# Nanobody design review: a GCN5-related N-acetyltransferase

The target is a GCN5-related N-acetyltransferase from Methylocella silvestris.

Target sequence: MLRDIERSEIFVADLDDVVIGMAAIELFDEPAYQGAEPRQRACVMAIAVAEAHRRQGVATRLMQHVMDWLKTSEVVSIGLYVRAGNDGARGFYEKMGFEVEALAMQRLL

Starting nanobody, numbered sequentially along the chain: QVQLVESGGGLVQAGGSLRLSCAASGSISNILFRGWYRQAPGKQRELVAAILDNGYPVYADSVKGRFTLSRDNAKNTVYLQMNSLKPEDTAVYYCNVQTDTAYWGQGTQVTVSS

Structure prediction before any mutation:
Amino acid sequence: MLRDIERSEIFVADLDDVVIGMAAIELFDEPAYQGAEPRQRACVMAIAVAEAHRRQGVATRLMQHVMDWLKTSEVVSIGLYVRAGNDGARGFYEKMGFEVEALAMQRLL
Amino acid sequence: QVQLVESGGGLVQAGGSLRLSCAASGSISNILFRGWYRQAPGKQRELVAAILDNGYPVYADSVKGRFTLSRDNAKNTVYLQMNSLKPEDTAVYYCNVQTDTAYWGQGTQVTVSS
Repeated sequence: MLRDIERSEIFVADLDDVVIGMAAIELFDEPAYQGAEPRQRACVMAIAVAEAHRRQGVATRLMQHVMDWLKTSEVVSIGLYVRAGNDGARGFYEKMGFEVEALAMQRLL
Repeated sequence: QVQLVESGGGLVQAGGSLRLSCAASGSISNILFRGWYRQAPGKQRELVAAILDNGYPVYADSVKGRFTLSRDNAKNTVYLQMNSLKPEDTAVYYCNVQTDTAYWGQGTQVTVSS
């Protein structure tokens, strides 16, 4: 049974003592393969950055802080979910080096 | 025209509980997150708890395990349940709704006596 020890961290972007951007990150442990060390993955559980502040590099700096934090760990990847049809968010993350890993599909009954 | 109305503050003994409410009148679109800040005498305003648009809650380390943030979207209201209150929690608590523009309540005093 896979049971990860979840650790969560929040990252904030402040402007004039007001939080204008926020990211919540969780780490998940994966079981080791035959003698290999366990691998950790990160997931962006939530992220919000005011659109007006994206032109000022806020979202980029926020994600850079996340990446810097991950450098002190053995995390092998960072993932996130983007709602279908949110082309703006998808484009931003693709420029940041994210690639589509999988698609979730549903059929309403 | 948006107004944030806070309620639920007051005086309580250490170890006690309070529940803060923040109701928004009017329509707010493109909410990034909403929640609570506090400002104690002589200190900077600090984030206490926020709930992001997808419902994920975040908390300051000093309140984790004691405070719980929840929302009622039908009433356009956010609640902060504060348990195991300590004198250090004494502050003016401000409701916040963050969009591209920050909206603030006028503040409600919480005082925790020894």

All structures and binding outcomes here come from computation, and none is a measurement.

## Round 1: D100E

The D100E variant is expected to bind on par with the starting design, which remains the incumbent. In CDR3, D100 hydrogen-bonds to the backbone of target E51. The longer glutamate keeps that bond, adds one to the target's A52 backbone and touches A50 and E51. It also brings its negative charge close to E51, which may cancel the gain.

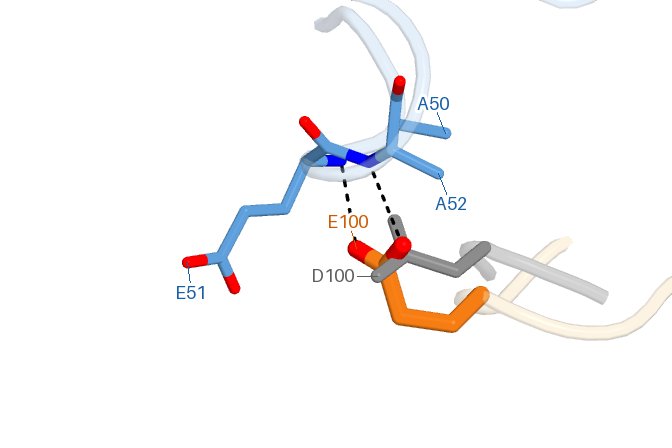
D100E near target A50, E51 and A52, with the old side chain gray, the new one orange and target residues blue. Dashes in these pictures mark polar contacts in a single prediction; only those that persist from model to model count as bonds in the text.

## Round 2: V58Y

Versus the incumbent, V58Y is predicted to bind better and is carried forward. Valine at this CDR2 position contacts target I10, while tyrosine reaches V12 as well, plausibly covering more nonpolar surface. Elsewhere, framework Q44 and L47 gain contact with target D17 and V19, respectively, and binder L52 and Y56 lose target A46.

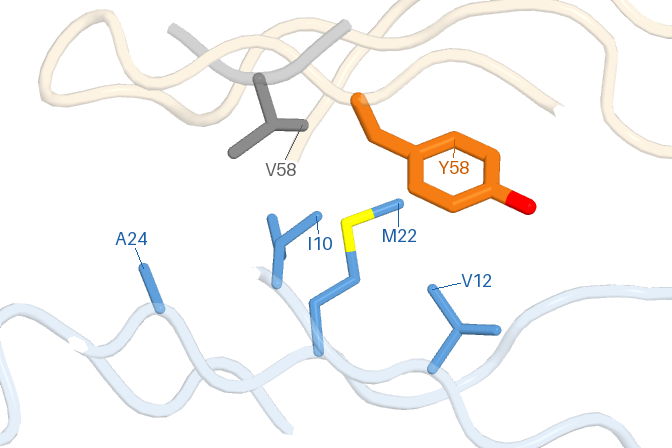
V58Y with target I10, V12, M22 and A24.

## Round 3: L52F

With L52F, predicted binding improves, giving a new incumbent. The CDR2 leucine rests against target M22, whereas phenylalanine spans M22, A24, A46, I47 and A48. Binder F33 also picks up A48. The small alanines on these target strands probably leave room for a broad, flat ring.

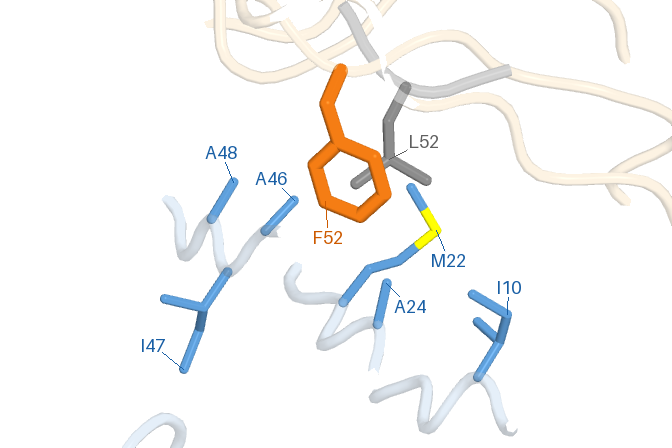
L52F with target I10, M22, A24, A46, I47 and A48.

## Round 4: N54S and Q98D

With N54S and Q98D, the binder is predicted to grip the target far worse, and both are dropped. In the incumbent, N54 of CDR2 hydrogen-bonds to the target's M45 backbone, and Q98 of CDR3 grazes target V18 and V19. Serine may be too short for that bond, and aspartate may dislike nonpolar neighbors, but the variant has no reliable pose in which to check either idea.

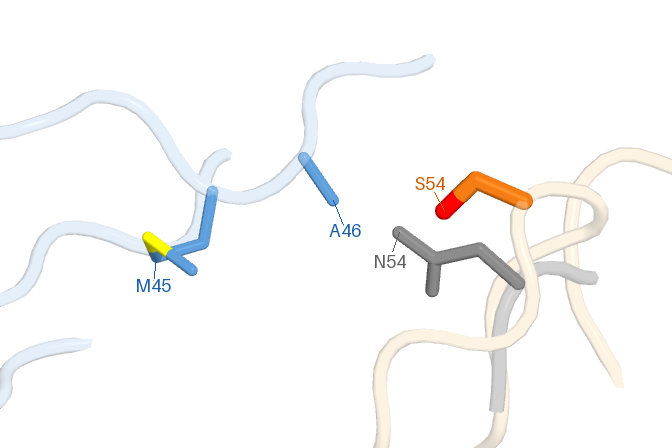
N54S with target M45 and A46.

## Round 5: F52M and D100L

The F52M and D100L variant binds far worse in the model and is set aside. Methionine keeps target M22, A46 and I47 but gives up A24 and A48. Leucine still touches target E51, shedding both the like charge and the backbone hydrogen bond. Binder F33 trades target A48 for I20 and G21, and binder A50 meets target M22. Either the lost ring or the lost bond could account for the decline.

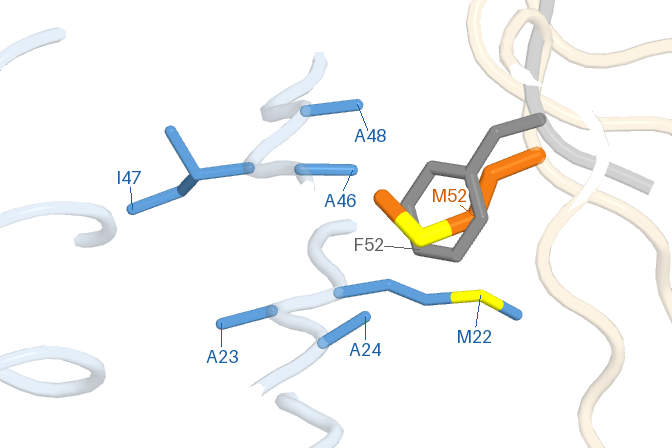
F52M with target M22, A23, A24, A46, I47 and A48.

## Round 6: N54D

The N54D variant is expected to show weaker binding than the incumbent and is not kept. The hydrogen bond to the target's M45 backbone disappears, leaving aspartate only brushing M45 and A46, and binder L47 loses target V19. Asparagine can donate a hydrogen bond to a backbone carbonyl and charged aspartate cannot, which is the likely explanation.

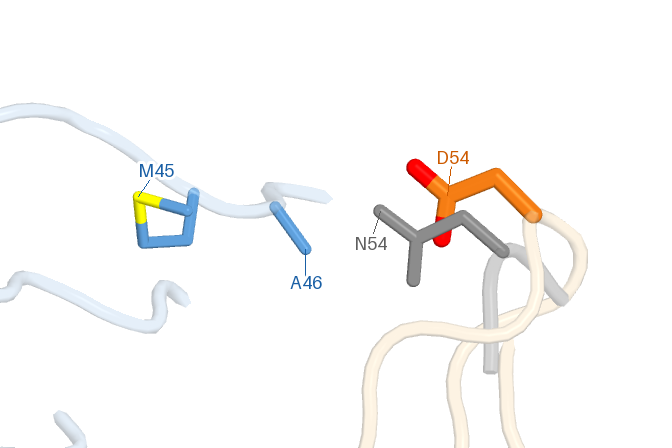
N54D with target M45 and A46.

## Round 7: L32E

Versus the incumbent, L32E is predicted to bind about equally well, so leucine stays. In CDR1, L32 lies against target A48, V49 and A50. Glutamate retains only V49 but forms a salt bridge with target R54, while binder D100 loses its bond to the target's E51 backbone. The gain and losses appear to balance.

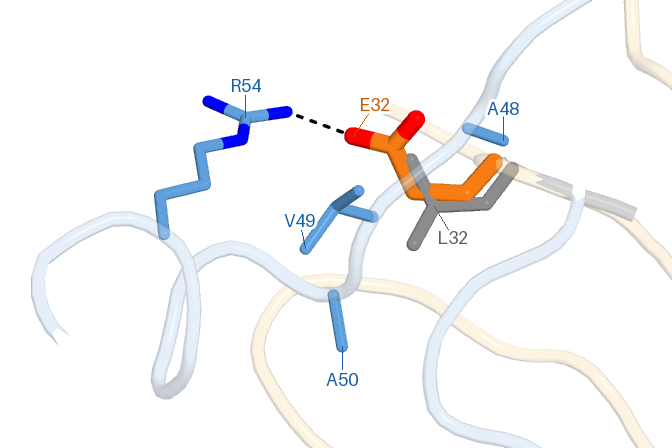
L32E with target A48, V49, A50 and R54.

## Round 8: L32G and D100Q

For L32G with D100Q, predicted binding improves, and the pair enters the incumbent. Glycine gives up the leucine's packing and only skims target A48 and R54. Glutamine hydrogen-bonds to target E51 itself, where aspartate bonded to its backbone and placed a like charge nearby. Relief from crowding and from repulsion are both plausible, and this round cannot separate them.

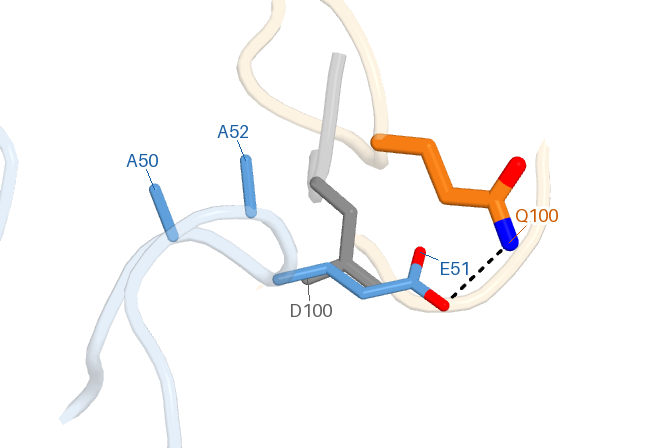
D100Q with target A50, E51 and A52.

## Round 9: F33W

With F33W, the modelled grip on the target worsens, so phenylalanine stays. Both rings at this CDR1 position contact target V19, I20, G21, M22 and A48. In the framework, Q44 gains target D17 and L47 gains M22, while Y37 loses V18. The contacts offer no clear explanation, though the larger ring may nudge the binder out of its fit.

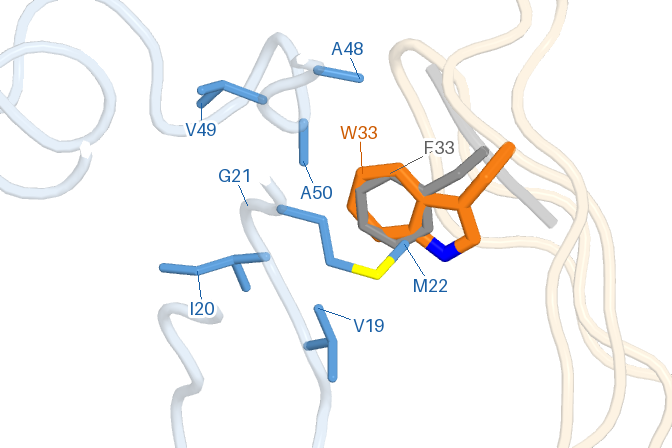
F33W with target V19, I20, G21, M22, A48, V49 and A50.

## Round 10: Y56I

The Y56I variant is predicted to bind far worse and is discarded. In CDR2, Y56 lies across target A24, E26, M45 and A46 and hydrogen-bonds to E26. Isoleucine has neither the ring nor the hydroxyl, and the model finds no dependable placement for the binder. Tyrosine's combination of packing and polar bonding seems important here.

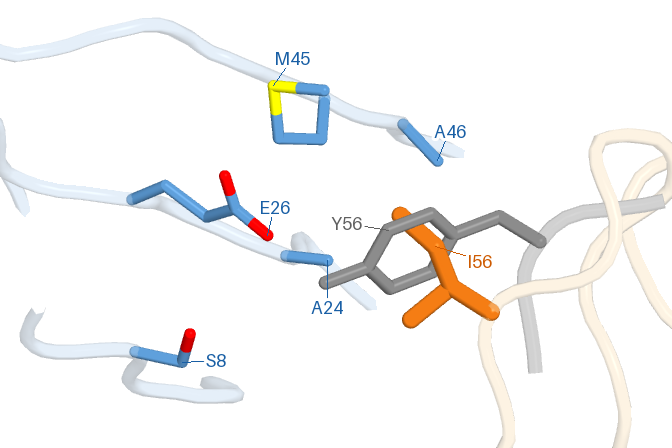
Y56I with target S8, A24, E26, M45 and A46.

## Round 11: F33I and Y58I

The variant with F33I and Y58I is expected to bind more weakly, and the incumbent stands. I33 contacts only target I20 and A50, abandoning most of the phenylalanine's patch. I58 keeps target I10 and adds V19. Binder F52 shifts from target A24, A46 and I47 toward V19 and G21, and binder Y56 gains M22. The smaller side chains seem to let the interface slide, though neither can be blamed individually.

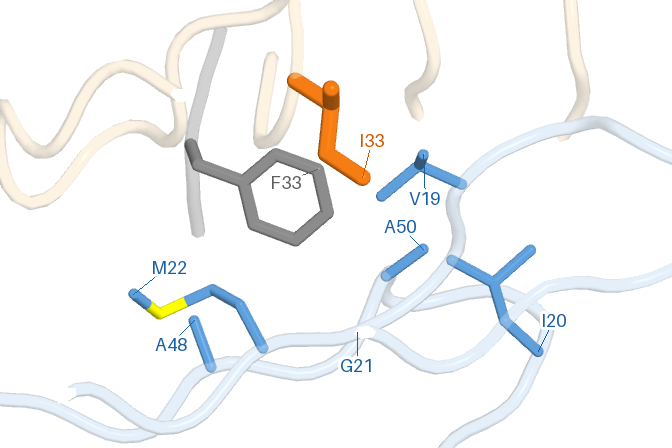
F33I with target V19, I20, G21, M22, A48 and A50.

## Round 12: Y58R

Versus the incumbent, Y58R is predicted to bind far worse and is rejected. Tyrosine sits against target I10, and with arginine the binding mode becomes uncertain. Valine, isoleucine and tyrosine have all contacted I10 from here, suggesting that a charged side chain is a poor partner for this nonpolar spot.

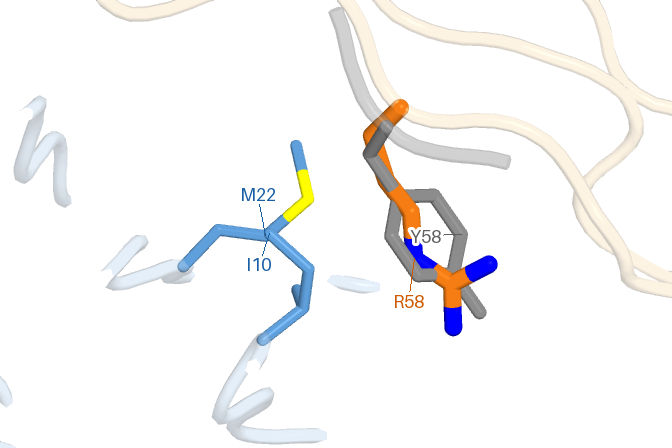
Y58R with target I10 and M22.

## Round 13: N54W and Y56R

With N54W and Y56R, predicted binding suffers severely, and neither is kept. The pair removes the asparagine that bonds to the target's M45 backbone and the tyrosine that bonds to target E26. Arginine could in principle pair with E26, but no credible complex emerges to show it. Either substitution might be enough to cause the loss.

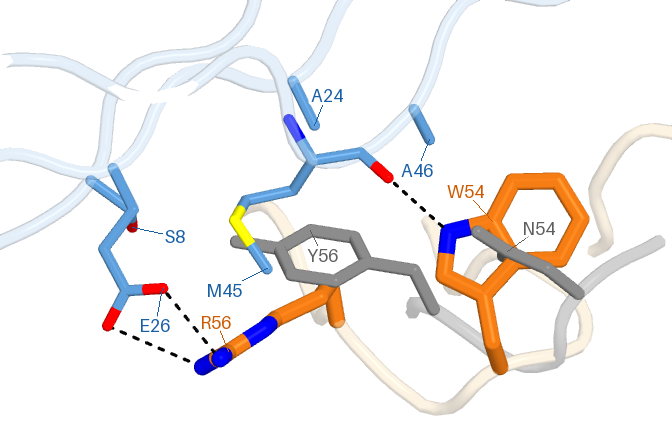
Y56R and N54W with target S8, A24, E26, M45 and A46.

## Round 14: G32I

With G32I, the binder is computed to grip far worse, so glycine stays. Isoleucine contacts target A48, V49 and A50, as the original leucine did. However, binder F33 loses target A48, Y37 loses V18 and Q100 loses E51. The branched side chain may act as a wedge or restrict the loop, gaining local contact at the expense of the wider interface.

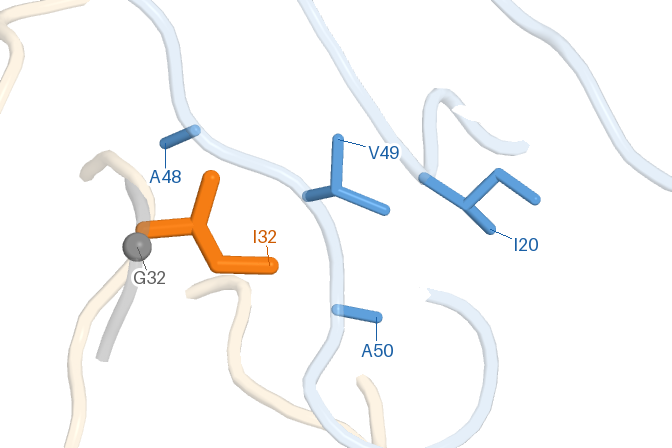
G32I with target I20, A48, V49 and A50.

## Round 15: Y56K

The Y56K variant binds far worse by prediction and is dropped. Lysine offers a positive charge to target E26, but the model cannot settle on a pose. Opposite charge alone apparently does not replace the tyrosine's hydrogen bond and its coverage of target A24, M45 and A46.

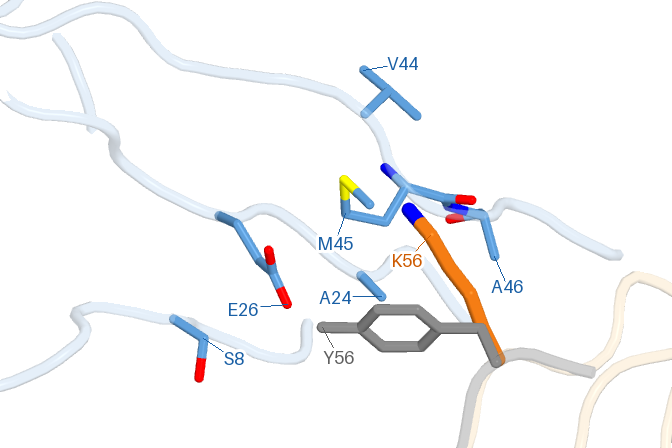
Y56K laid onto the earlier design's pose, with target S8, A24, E26, V44, M45 and A46.

## Round 16: N30S and Y56D

The N30S and Y56D variant is expected to show much weaker binding, leaving the incumbent unchanged. In CDR1, N30 hydrogen-bonds to target E51 through its side chain and to target R54 through its backbone. The variant has no trustworthy pose. Aspartate removes the ring at 56 and could repel target E26, making it the likelier culprit, although N30S is not tested alone.

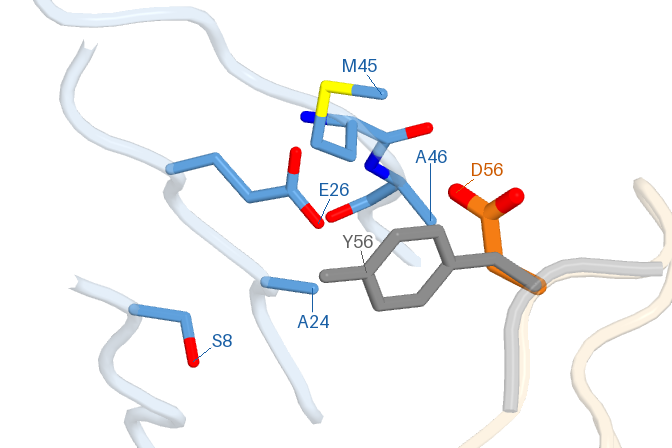
Y56D laid onto the earlier design's pose, with target S8, A24, E26, M45 and A46.

## Round 17: S29K and Y56W

Versus the incumbent, S29K with Y56W is predicted to bind far worse and is not adopted. S29 in CDR1 makes only glancing contact with target E51, and the variant cannot be placed reliably. Tryptophan is aromatic but bulkier than tyrosine and lacks its hydroxyl. Aromatic character may be insufficient at 56, though the lysine could also contribute.

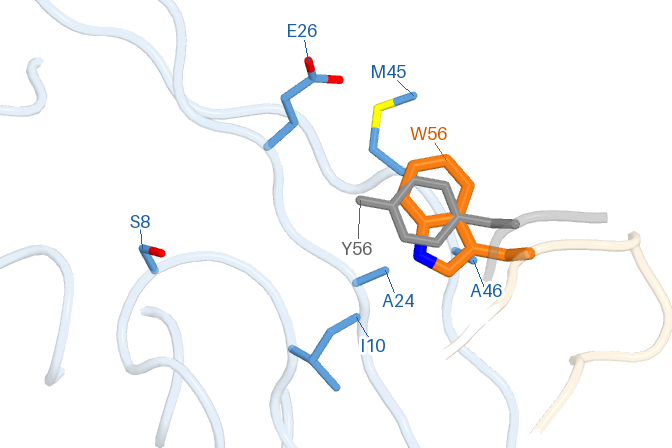
Y56W with target S8, I10, A24, E26, M45 and A46.

## Round 18: G32M and Q98G

For G32M with Q98G, predicted binding drops sharply, and both are discarded. Methionine adds bulk where glycine skims target A48 and R54, while Q98G removes a side chain that now rests on target A50. No convincing pose results. Crowding at 32 would agree with round 14, but the lost glutamine may matter too.

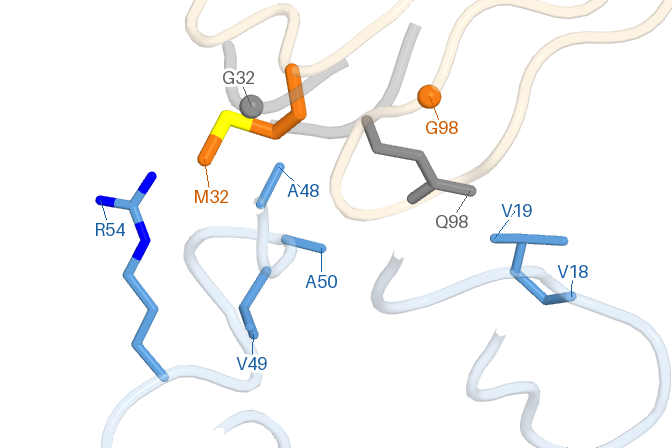
G32M and Q98G with target V18, V19, A48, V49, A50 and R54.

## Round 19: N30G and D53E

With N30G and D53E, the binder is predicted to grip the target better, and both are carried forward. G30 loses the asparagine's contact with target E51 but keeps the backbone hydrogen bond to target R54. Neither acid at CDR2 position 53 touches the target consistently. Binder Q98 gains a hydrogen bond to the target's V19 backbone. A small loop adjustment may be responsible, but the contacts do not identify which substitution helps.

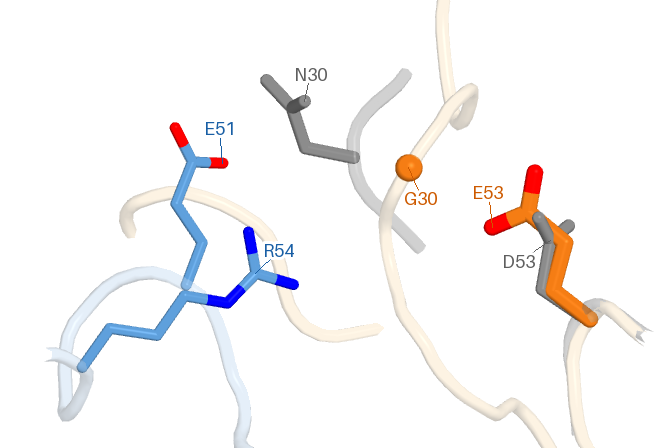
N30G and D53E with target E51 and R54.

## What the target asks of a binder

The best design is the incumbent after round 19, carrying N30G, L32G, L52F, D53E, V58Y and D100Q. It is predicted to bind far better than the start, and its interface is modelled with confidence.

Final sequence: QVQLVESGGGLVQAGGSLRLSCAASGSISGIGFRGWYRQAPGKQRELVAAIFENGYPYYADSVKGRFTLSRDNAKNTVYLQMNSLKPEDTAVYYCNVQTQTAYWGQGTQVTVSS

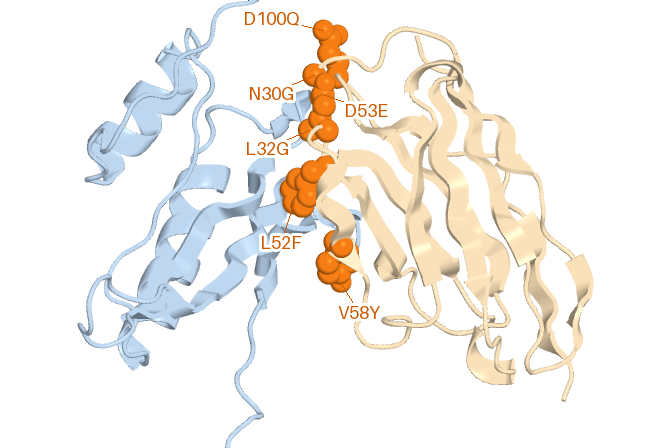
The final complex, with the target pale blue, the binder pale orange and side chains that differ from the start shown as orange spheres.

The predictions favor aromatic rings over the target's nonpolar strands. Binder F33 covers target V19 through M22 and A48, while F52 covers I10, M22, A24 and A46 through A48. Binder Y58 meets target I10, and Y56 combines packing near A24 and M45 with a hydrogen bond to E26. Framework Y37, L47 and W104 extend the interface over target V18 and V19.

Around these rings, the predictions favor neutral hydrogen-bonding groups. Binder N54 bonds to the target's M45 backbone, and Y37 and Q98 bond to its V19 backbone. The main chains of binder G30 and T99 engage target R54 and A52, respectively. Glycine at 30 and 32 and glutamine at 100 belong to the best design, although each arrived as part of a pair.

The predictions argue against replacing Y56, enlarging F33 to tryptophan, or putting aspartate at 54, arginine at 58 or isoleucine at 32. They also give no reason to chase contacts for their own sake: the extra hydrogen bond in D100E and the salt bridge in L32E bring no net predicted gain.